Side-chain changes in a minibinder against a Syntrophoarchaeum NYN domain-containing protein

The target was an NYN domain-containing protein from Syntrophoarchaeum, represented by this sequence: MSGERSMVVAPFEKIAIFIDGWNFAKQAMEYLRREVDFAKLLDFLSKDAFLLRAFYYIGEETEPEERSKIQPFLTWLRRNGYKVITKPIKTFINEDGEPVKKADFDVDIAIDMFDLADKVDRVILISGDGDFTKLIDRVGMKGVRTQVISYWGRGKGPTAPELIEAADEFTDLEEIIDKIARSG

The starting minibinder had this sequence: MTLEEFARAARFVQRVARLAFRRYQEGDIDRAELERIEEAAFEVYRRARNPGRLSPEGKREVADEMYVFARLWVELGGDPDDPDAQLFRRLRRQ

Computed backbone of the complex, before any changes:
């Protein structure tokens, strides 16, 4: 059939992917009850693009036994196309006086994203954290296309609306989870 | 090369670039070598993703480059029995 003029889609986009590990894992497990297959994730996101980098940012437990439990996964990631960025998880007291555990990757992601913005056509942030809204806005000002992937669930999810509004493209994790989740 | 082989070529050069990145993280190649491999991979990727715009000579050039990438795959520690690596080594012998 010769009528396919069709889709002059830019099949040769370079992309870089930035994954907020804790945020992403929590969304997939808590809201969708699915475990992510990180090989399928890269295959899905790069099927029509040239993947230059995939970053995975994750806080590590400081207890030796707990820290050792995650190491096989992190080693697998490094061997399978990811650059893994870690830092120790720290406990903070929030404004309500409650302890929270987190590792803050705002600066790490911003530096890596700006370093790559001139080398790629699209950046993909996998996080719903509204703290990334300004980053996405500023990176987009450099002329790179911005995409955010997170669970929205028609407003039921934790994704910050301002982050959705800042991105050139938003993808609801619910719409793609069957393509990237472990089958069994 | 067929359209299917061009599609496989586009995917294979990405796999070579990912393997090169792994070797760079392990200290086996330096940043300049990594960047050279990544740029070469992207240039072949672009041509392989749009083979209809290639002249017969351009298609031959991609096949020649894919032979180089098949050898590089093994040099970087990739499985020599990988089906794509075997395919692109065999195309040079046609």
């Amino acid at each position: 059939m010769s009528g396919e003029r069709s889709m002059v889609v830019a099949p040769f986009e370079k992309i870089a992917i930035f994954i907020d590990g804790w945020n992403f894992a929590k969304q997939a497990m808590e809201y969708l009850r699915r475990e992510v297959d990180f090989a399928k994730l890269l295959d899905f996101l790069s099927k029509d693009a040239f993947l230059l980098r995939a970053f995975y940012y994750i806080g590590e437990e400081t207890e030796p036994e707990e820290r050792s439990k995650i190491q096989p996964f992190l080693t697998w990631l490094r061997r399978n196309g990811y650059k893994v960025i870690t830092k120790p998880i720290k406990t903070f007291i929030n404004e309500d006086g409650e302890p929270v555990k987190k590792a803050d990757f705002d600066v790490d992601i911003a530096i890596d994203m700006f370093d790559l913005a001139d080398k790629v056509d699209r950046v993909i942030l996998i996080s719903g954290d509204g703290d990334f809204t300004k980053l996405i806005d500023r990176v987009g000002m450099k002329g790179v296309r911005t995409q955010v992937i997170s669970y929205w669930g028609r407003g039921k999810g934790p994704t910050a609306p301002e982050l959705i509004e800042a991105a050139d493209e938003f993808t609801d994790l619910e719409e793609i989870i069957d393509k990237i989740a472990r089958s069994g | 090369m067929t359209l299917e082989e061009f599609a496989r070529a586009a995917r294979f050069v990405q796999r070579v670039a990912r393997l090169a990145f792994r070797r760079y993280q392990e200290g086996d190649i330096d940043r300049a070598e990594l960047e050279r491999i990544e740029e070469a991979a992207f240039e072949v990727y672009r041509r392989a993703r749009n083979p209809g715009r290639l002249s017969p000579e351009g298609k031959r050039e991609v096949a020649d480059e894919m032979y180089v990438f098949a050898r590089l795959w093994v040099e970087l520690g990739g499985d020599p029995d990988d089906p794509d690596a075997q395919l692109f080594r065999r195309l040079r012998r046609q």

All structures and binding effects described here were computed, and would have to be confirmed by experiment.

The first variant changed the binder by Phe21→Gln + Gln25→Lys + Ala41→Lys, and predicted binding was greatly reduced. Phe21 had rested against target Arg53 and Lys83, and Ala41 against target Phe50, while Gln25 had been peripheral. The variant could not be placed reliably, perhaps because polar groups had replaced nonpolar contacts. The starting sequence remained the working design.

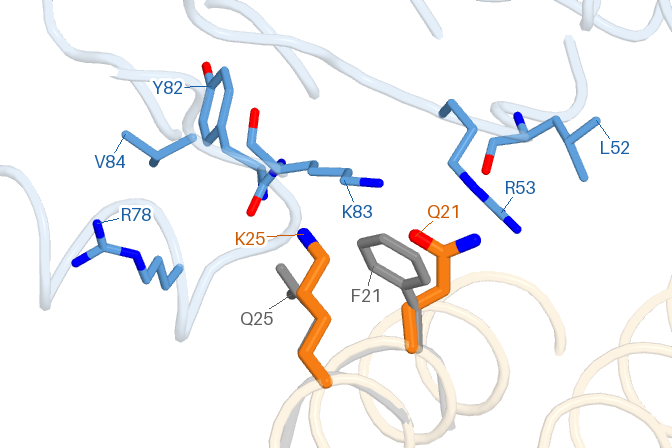
Phe21→Gln and Gln25→Lys overlaid on the earlier pose, with old side chains gray, new ones orange and target residues, including Arg53 and Lys83, blue. Throughout, dashed lines are the polar contacts of just the one model drawn; only those that persist from model to model count as bonds in the text.

With Gln14→Tyr + Tyr45→Ser, the modelled interaction became much weaker. Gln14 had hydrogen-bonded to the target backbone at Ala49 and Leu51, and Tyr45 at Ala49. Tyr14 merely lay against target Leu51, and Ser45 against target Phe12 and Phe50. Losing the backbone bonds along with the ring at position 45 may have explained the decline.

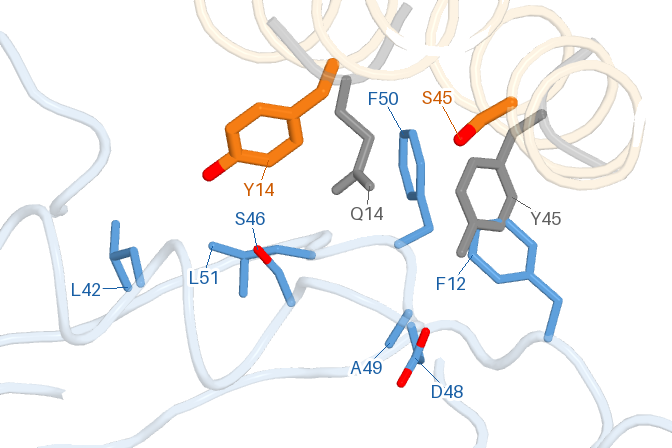
Tyr45→Ser and Gln14→Tyr beside target Ala49, Phe50 and Leu51.

Gln25→Tyr + Glu38→Asp + Ala41→Met sharply reduced predicted binding. Asp38 preserved the salt bridge to target Arg53, Met41 still met target Phe50, and Tyr25 remained peripheral. Elsewhere, binder Gln14 and Arg18 lost their hydrogen bonds to target Ala49 and Ser46, respectively, suggesting that the altered side-chain sizes disturbed the wider fit.

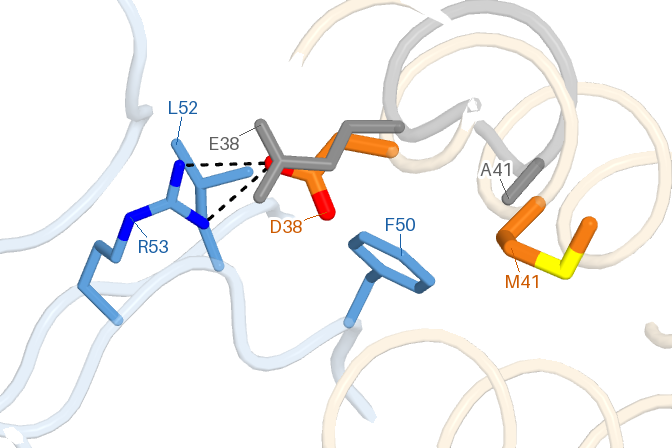
Glu38→Asp and Ala41→Met with target Phe50, Leu52 and Arg53.

The variant Phe21→Asp + Phe42→Leu gave a far weaker modelled interaction. Asp21 formed a salt bridge with target Arg53 but no longer reached Lys83, while Leu42 retained contact with target Lys14 and Phe50 and added Phe12. The binder shifted, losing hydrogen bonds from its Gln14 and Arg18 to target Ala49 and Ser46. The new contacts apparently did not compensate.

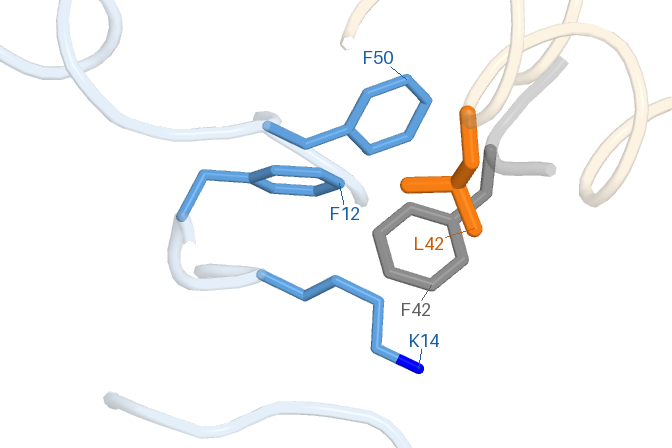
Phe42→Leu among target Phe12, Lys14 and Phe50.

For Glu38→Ala + Arg46→Lys, predicted binding was much reduced. Alanine could not maintain the salt bridge to target Arg53, a plausible cause, although Lys46 made closer contact with target Phe12 than arginine had. Binder Arg31 also came near the similarly charged target Lys119.

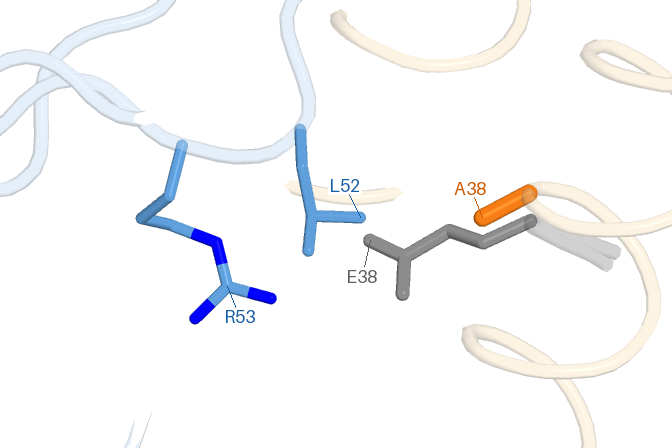
Glu38→Ala beside target Leu52 and Arg53.

Glu38→Ile + Tyr45→Leu made the modelled interaction far weaker. No dependable arrangement emerged, so the new contacts were unknown. Neither aliphatic side chain could have reproduced the original polar interactions, the salt bridge to target Arg53 and the hydrogen bond to target Ala49.

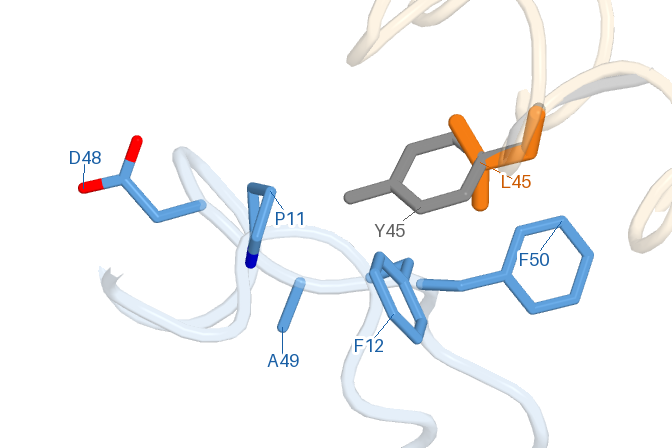
Tyr45→Leu overlaid on the earlier pose near target Phe12, Ala49 and Phe50.

With Arg31→Glu + Tyr45→Trp, predicted binding was improved. Trp45 gave up tyrosine's hydrogen bond to target Ala49 but spread across target Phe12 and Asp48 as well as Ala49 and Phe50. Binder Arg49 gained a hydrogen bond to the backbone of target Lys47. Position 31 made no persistent contact in either form, so the broad indole ring was the likelier contributor, though it was not tested alone. Both mutations entered the working design.

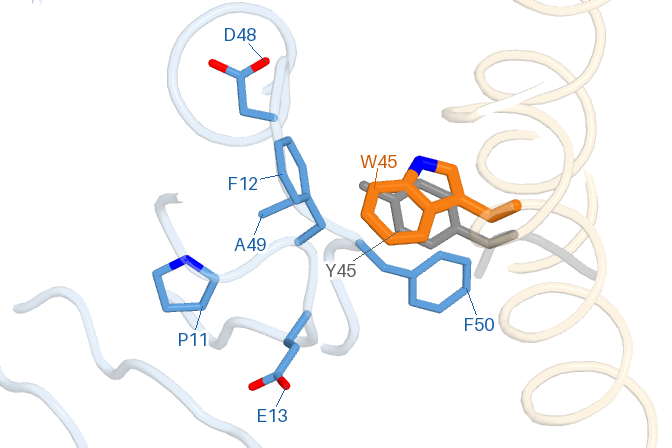
Tyr45→Trp with target Phe12, Asp48, Ala49 and Phe50.

On this background, Gln25→Trp + Leu34→Trp greatly reduced predicted binding. Gln25 had only grazed target Arg78, Tyr82 and Lys83, as Leu34 had target Arg53. There may have been too little room for tryptophans, but the complex was too uncertain to show this, and neither mutation was kept.

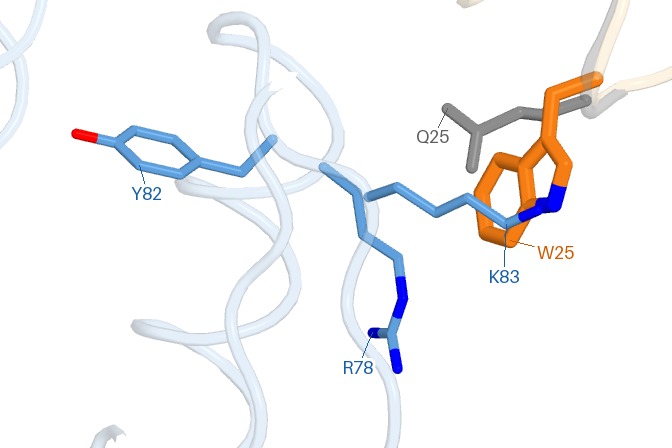
Gln25→Trp near target Arg78, Tyr82 and Lys83.

Gln14→Asn + Ala17→Asn + Arg46→Lys made the modelled interaction stronger. The shorter Asn14 preserved the hydrogen bonds to the target backbone at Ala49 and Leu51. Where Ala17 had scarcely reached target Phe50, Asn17 lay against it and also bonded to the target's Leu51 backbone. Amides suit exposed backbone because they can both donate and accept hydrogen bonds. Lys46 made a new contact with target Phe12, binder Arg18 gained a salt bridge to target Asp43, and binder Gln25 bonded to the backbone of target Tyr82, although the bond to target Lys47 disappeared. All three mutations were carried forward, their separate contributions unresolved.

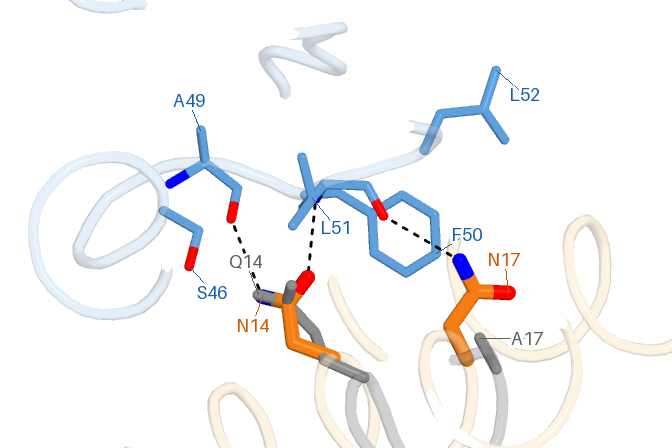
Gln14→Asn and Ala17→Asn along target Ala49, Phe50 and Leu51.

The variant Arg22→Tyr + Glu57→Ala showed improved predicted binding. Arg22 had held its positive charge close to target Arg79, whereas Tyr22 lay against both Arg78 and Arg79 of the target. A neutral aromatic ring can sit alongside arginines without repulsion, which probably helped. Position 57 had no lasting contact before or after, though an indirect effect could not be excluded. The pair joined the working design.

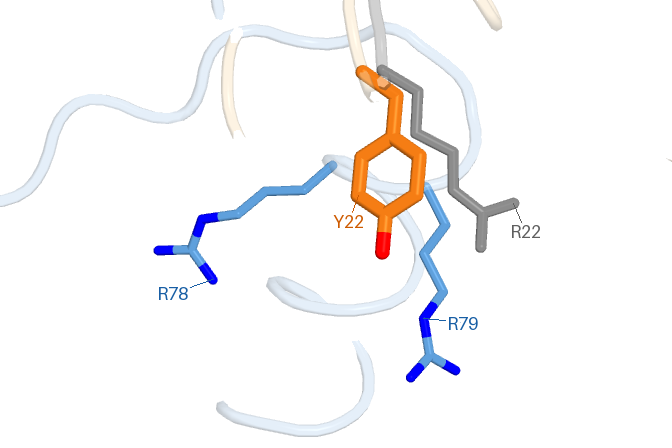
Arg22→Tyr beside target Arg78 and Arg79.

After Arg18→Tyr + Phe21→Asp, the modelled interaction was much weaker. Tyr18 kept contact with target Leu42 and Leu51 but forfeited the salt bridge to Asp43. Asp21 paired with target Arg53, giving up the ring's contacts with that residue and target Lys83. Either loss could have mattered.

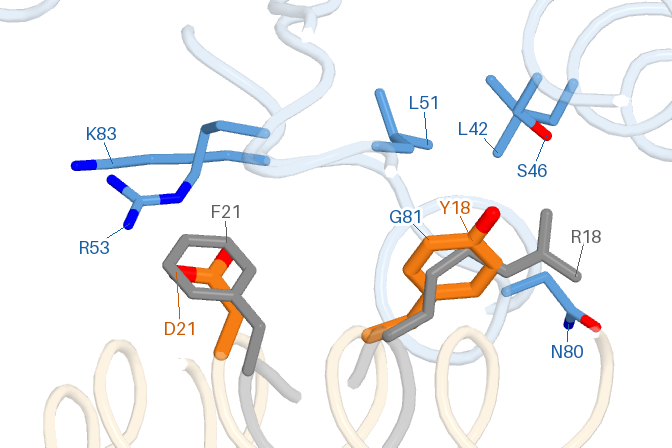
Arg18→Tyr and Phe21→Asp with target Leu42, Leu51, Arg53 and Lys83.

Gln25→Glu + Ala41→Val + Trp45→Lys reduced predicted binding substantially, leaving no trustworthy model of the complex. The mutations removed the indole that covered target Phe12, Ala49 and Phe50, added bulk beside that Phe50, and replaced the amide bonded to target Tyr82 with a carboxylate. Which mattered most was unclear.

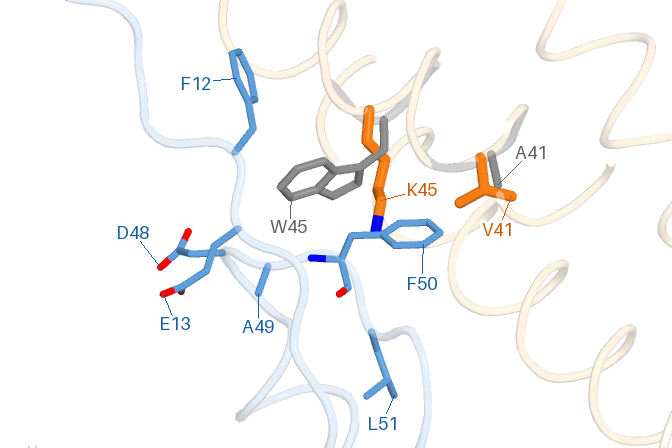
Trp45→Lys and Ala41→Val overlaid on the earlier pose near target Phe12 and Phe50.

With Arg18→Ala + Asn50→Asp, the modelled interaction weakened greatly. Ala18 touched target Gly81, but arginine's salt bridge to target Asp43 and its contacts with target Leu42 and Leu51 were gone, as was the bond from binder Gln25 to target Tyr82. Binder position 50 went from brushing target Ala10 to no stable contact, making the truncation at 18 the more plausible cause.

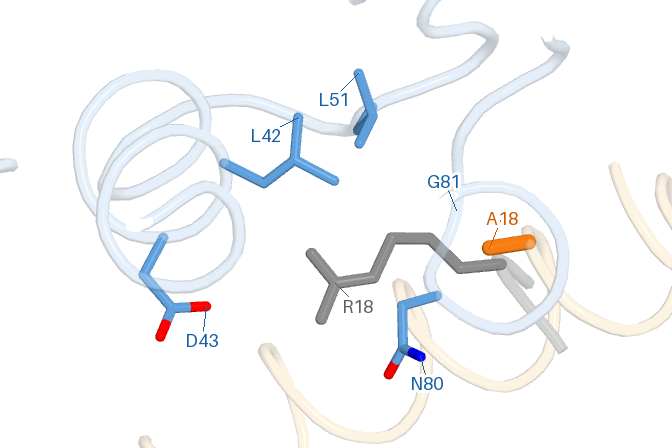
Arg18→Ala among target Leu42, Asp43, Leu51 and Gly81.

For Phe21→His + Lys46→Phe + Arg53→Tyr in the binder, predicted binding was sharply reduced. His21 stayed against target Arg53 and bonded to the backbone of target Leu52, but lost target Lys83. Phe46 still met target Phe12, while Tyr53 lost a marginal contact with target Val9. With other contacts both gained and lost, the structure did not clearly explain so large a decline.

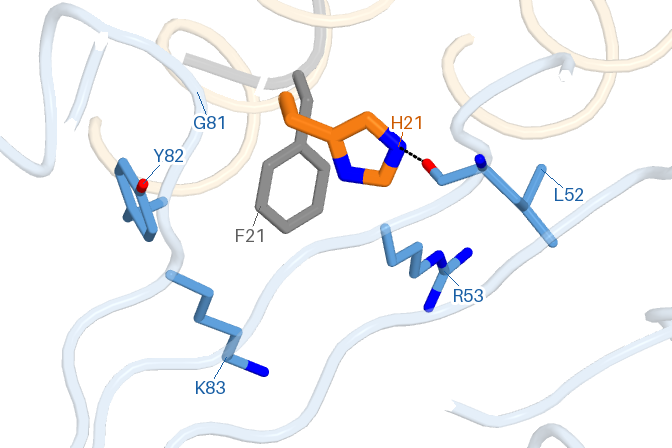
Phe21→His near target Leu52, Arg53 and Lys83.

Asn14→His + Tyr22→Leu produced a far weaker modelled interaction. His14 kept the backbone bond to target Leu51 but not that to Ala49, and binder Asn17 lost its hold on target Phe50 and Leu51. Leu22 hardly reached target Arg78 and Arg79. Salt bridges gained elsewhere apparently could not offset these losses.

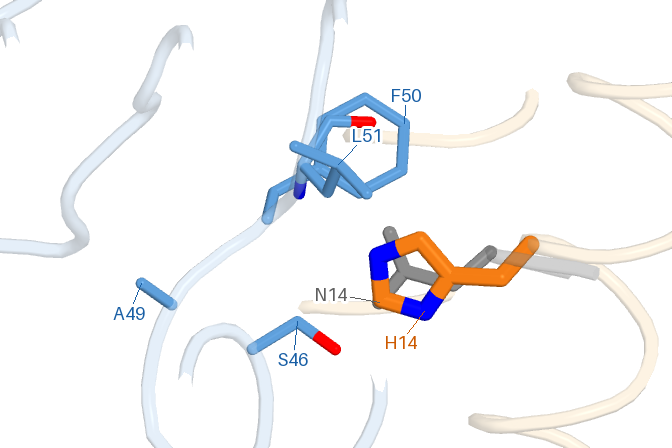
Asn14→His beside target Ala49, Phe50 and Leu51.

The best design overall therefore carried Gln14→Asn + Ala17→Asn + Arg22→Tyr + Arg31→Glu + Tyr45→Trp + Arg46→Lys + Glu57→Ala. Its predicted binding was greatly improved over the start, and its interface was modelled with confidence.

Its sequence was: MTLEEFARAARFVNRVNRLAFYRYQEGDIDEAELERIEEAAFEVWKRARNPGRLSPAGKREVADEMYVFARLWVELGGDPDDPDAQLFRRLRRQ

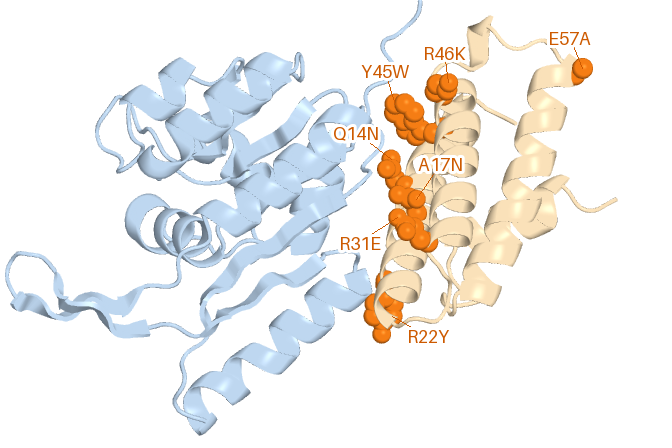
The whole final complex, with the target pale blue, the binder pale orange and side chains differing from the start as orange spheres.

Taken together, the predictions favored a binder that surrounded target Phe50 and hydrogen-bonded to the neighbouring backbone. On the binder's first helix, this meant short amides at 14 and 17, arginine at 18 to reach target Asp43, phenylalanine at 21 across target Arg53 and Lys83, tyrosine at 22 beside target Arg78 and Arg79, and glutamine at 25 for the backbone of target Tyr82. On the second helix, they favored a small Ala41 and aromatic Phe42 and Trp45 around target Phe50, with Lys46 against target Phe12, flanked by salt bridges from Glu38 to target Arg53 and from Arg49 to target Asp48.

The predictions disfavored variants that replaced Phe21 with a polar residue, removed the ring at 22 or 45, put a ring at 14 or 25, enlarged Ala41, shortened or neutralized Glu38, or gave up Arg18. Because every variant combined mutations, these preferences for individual positions remained inferences.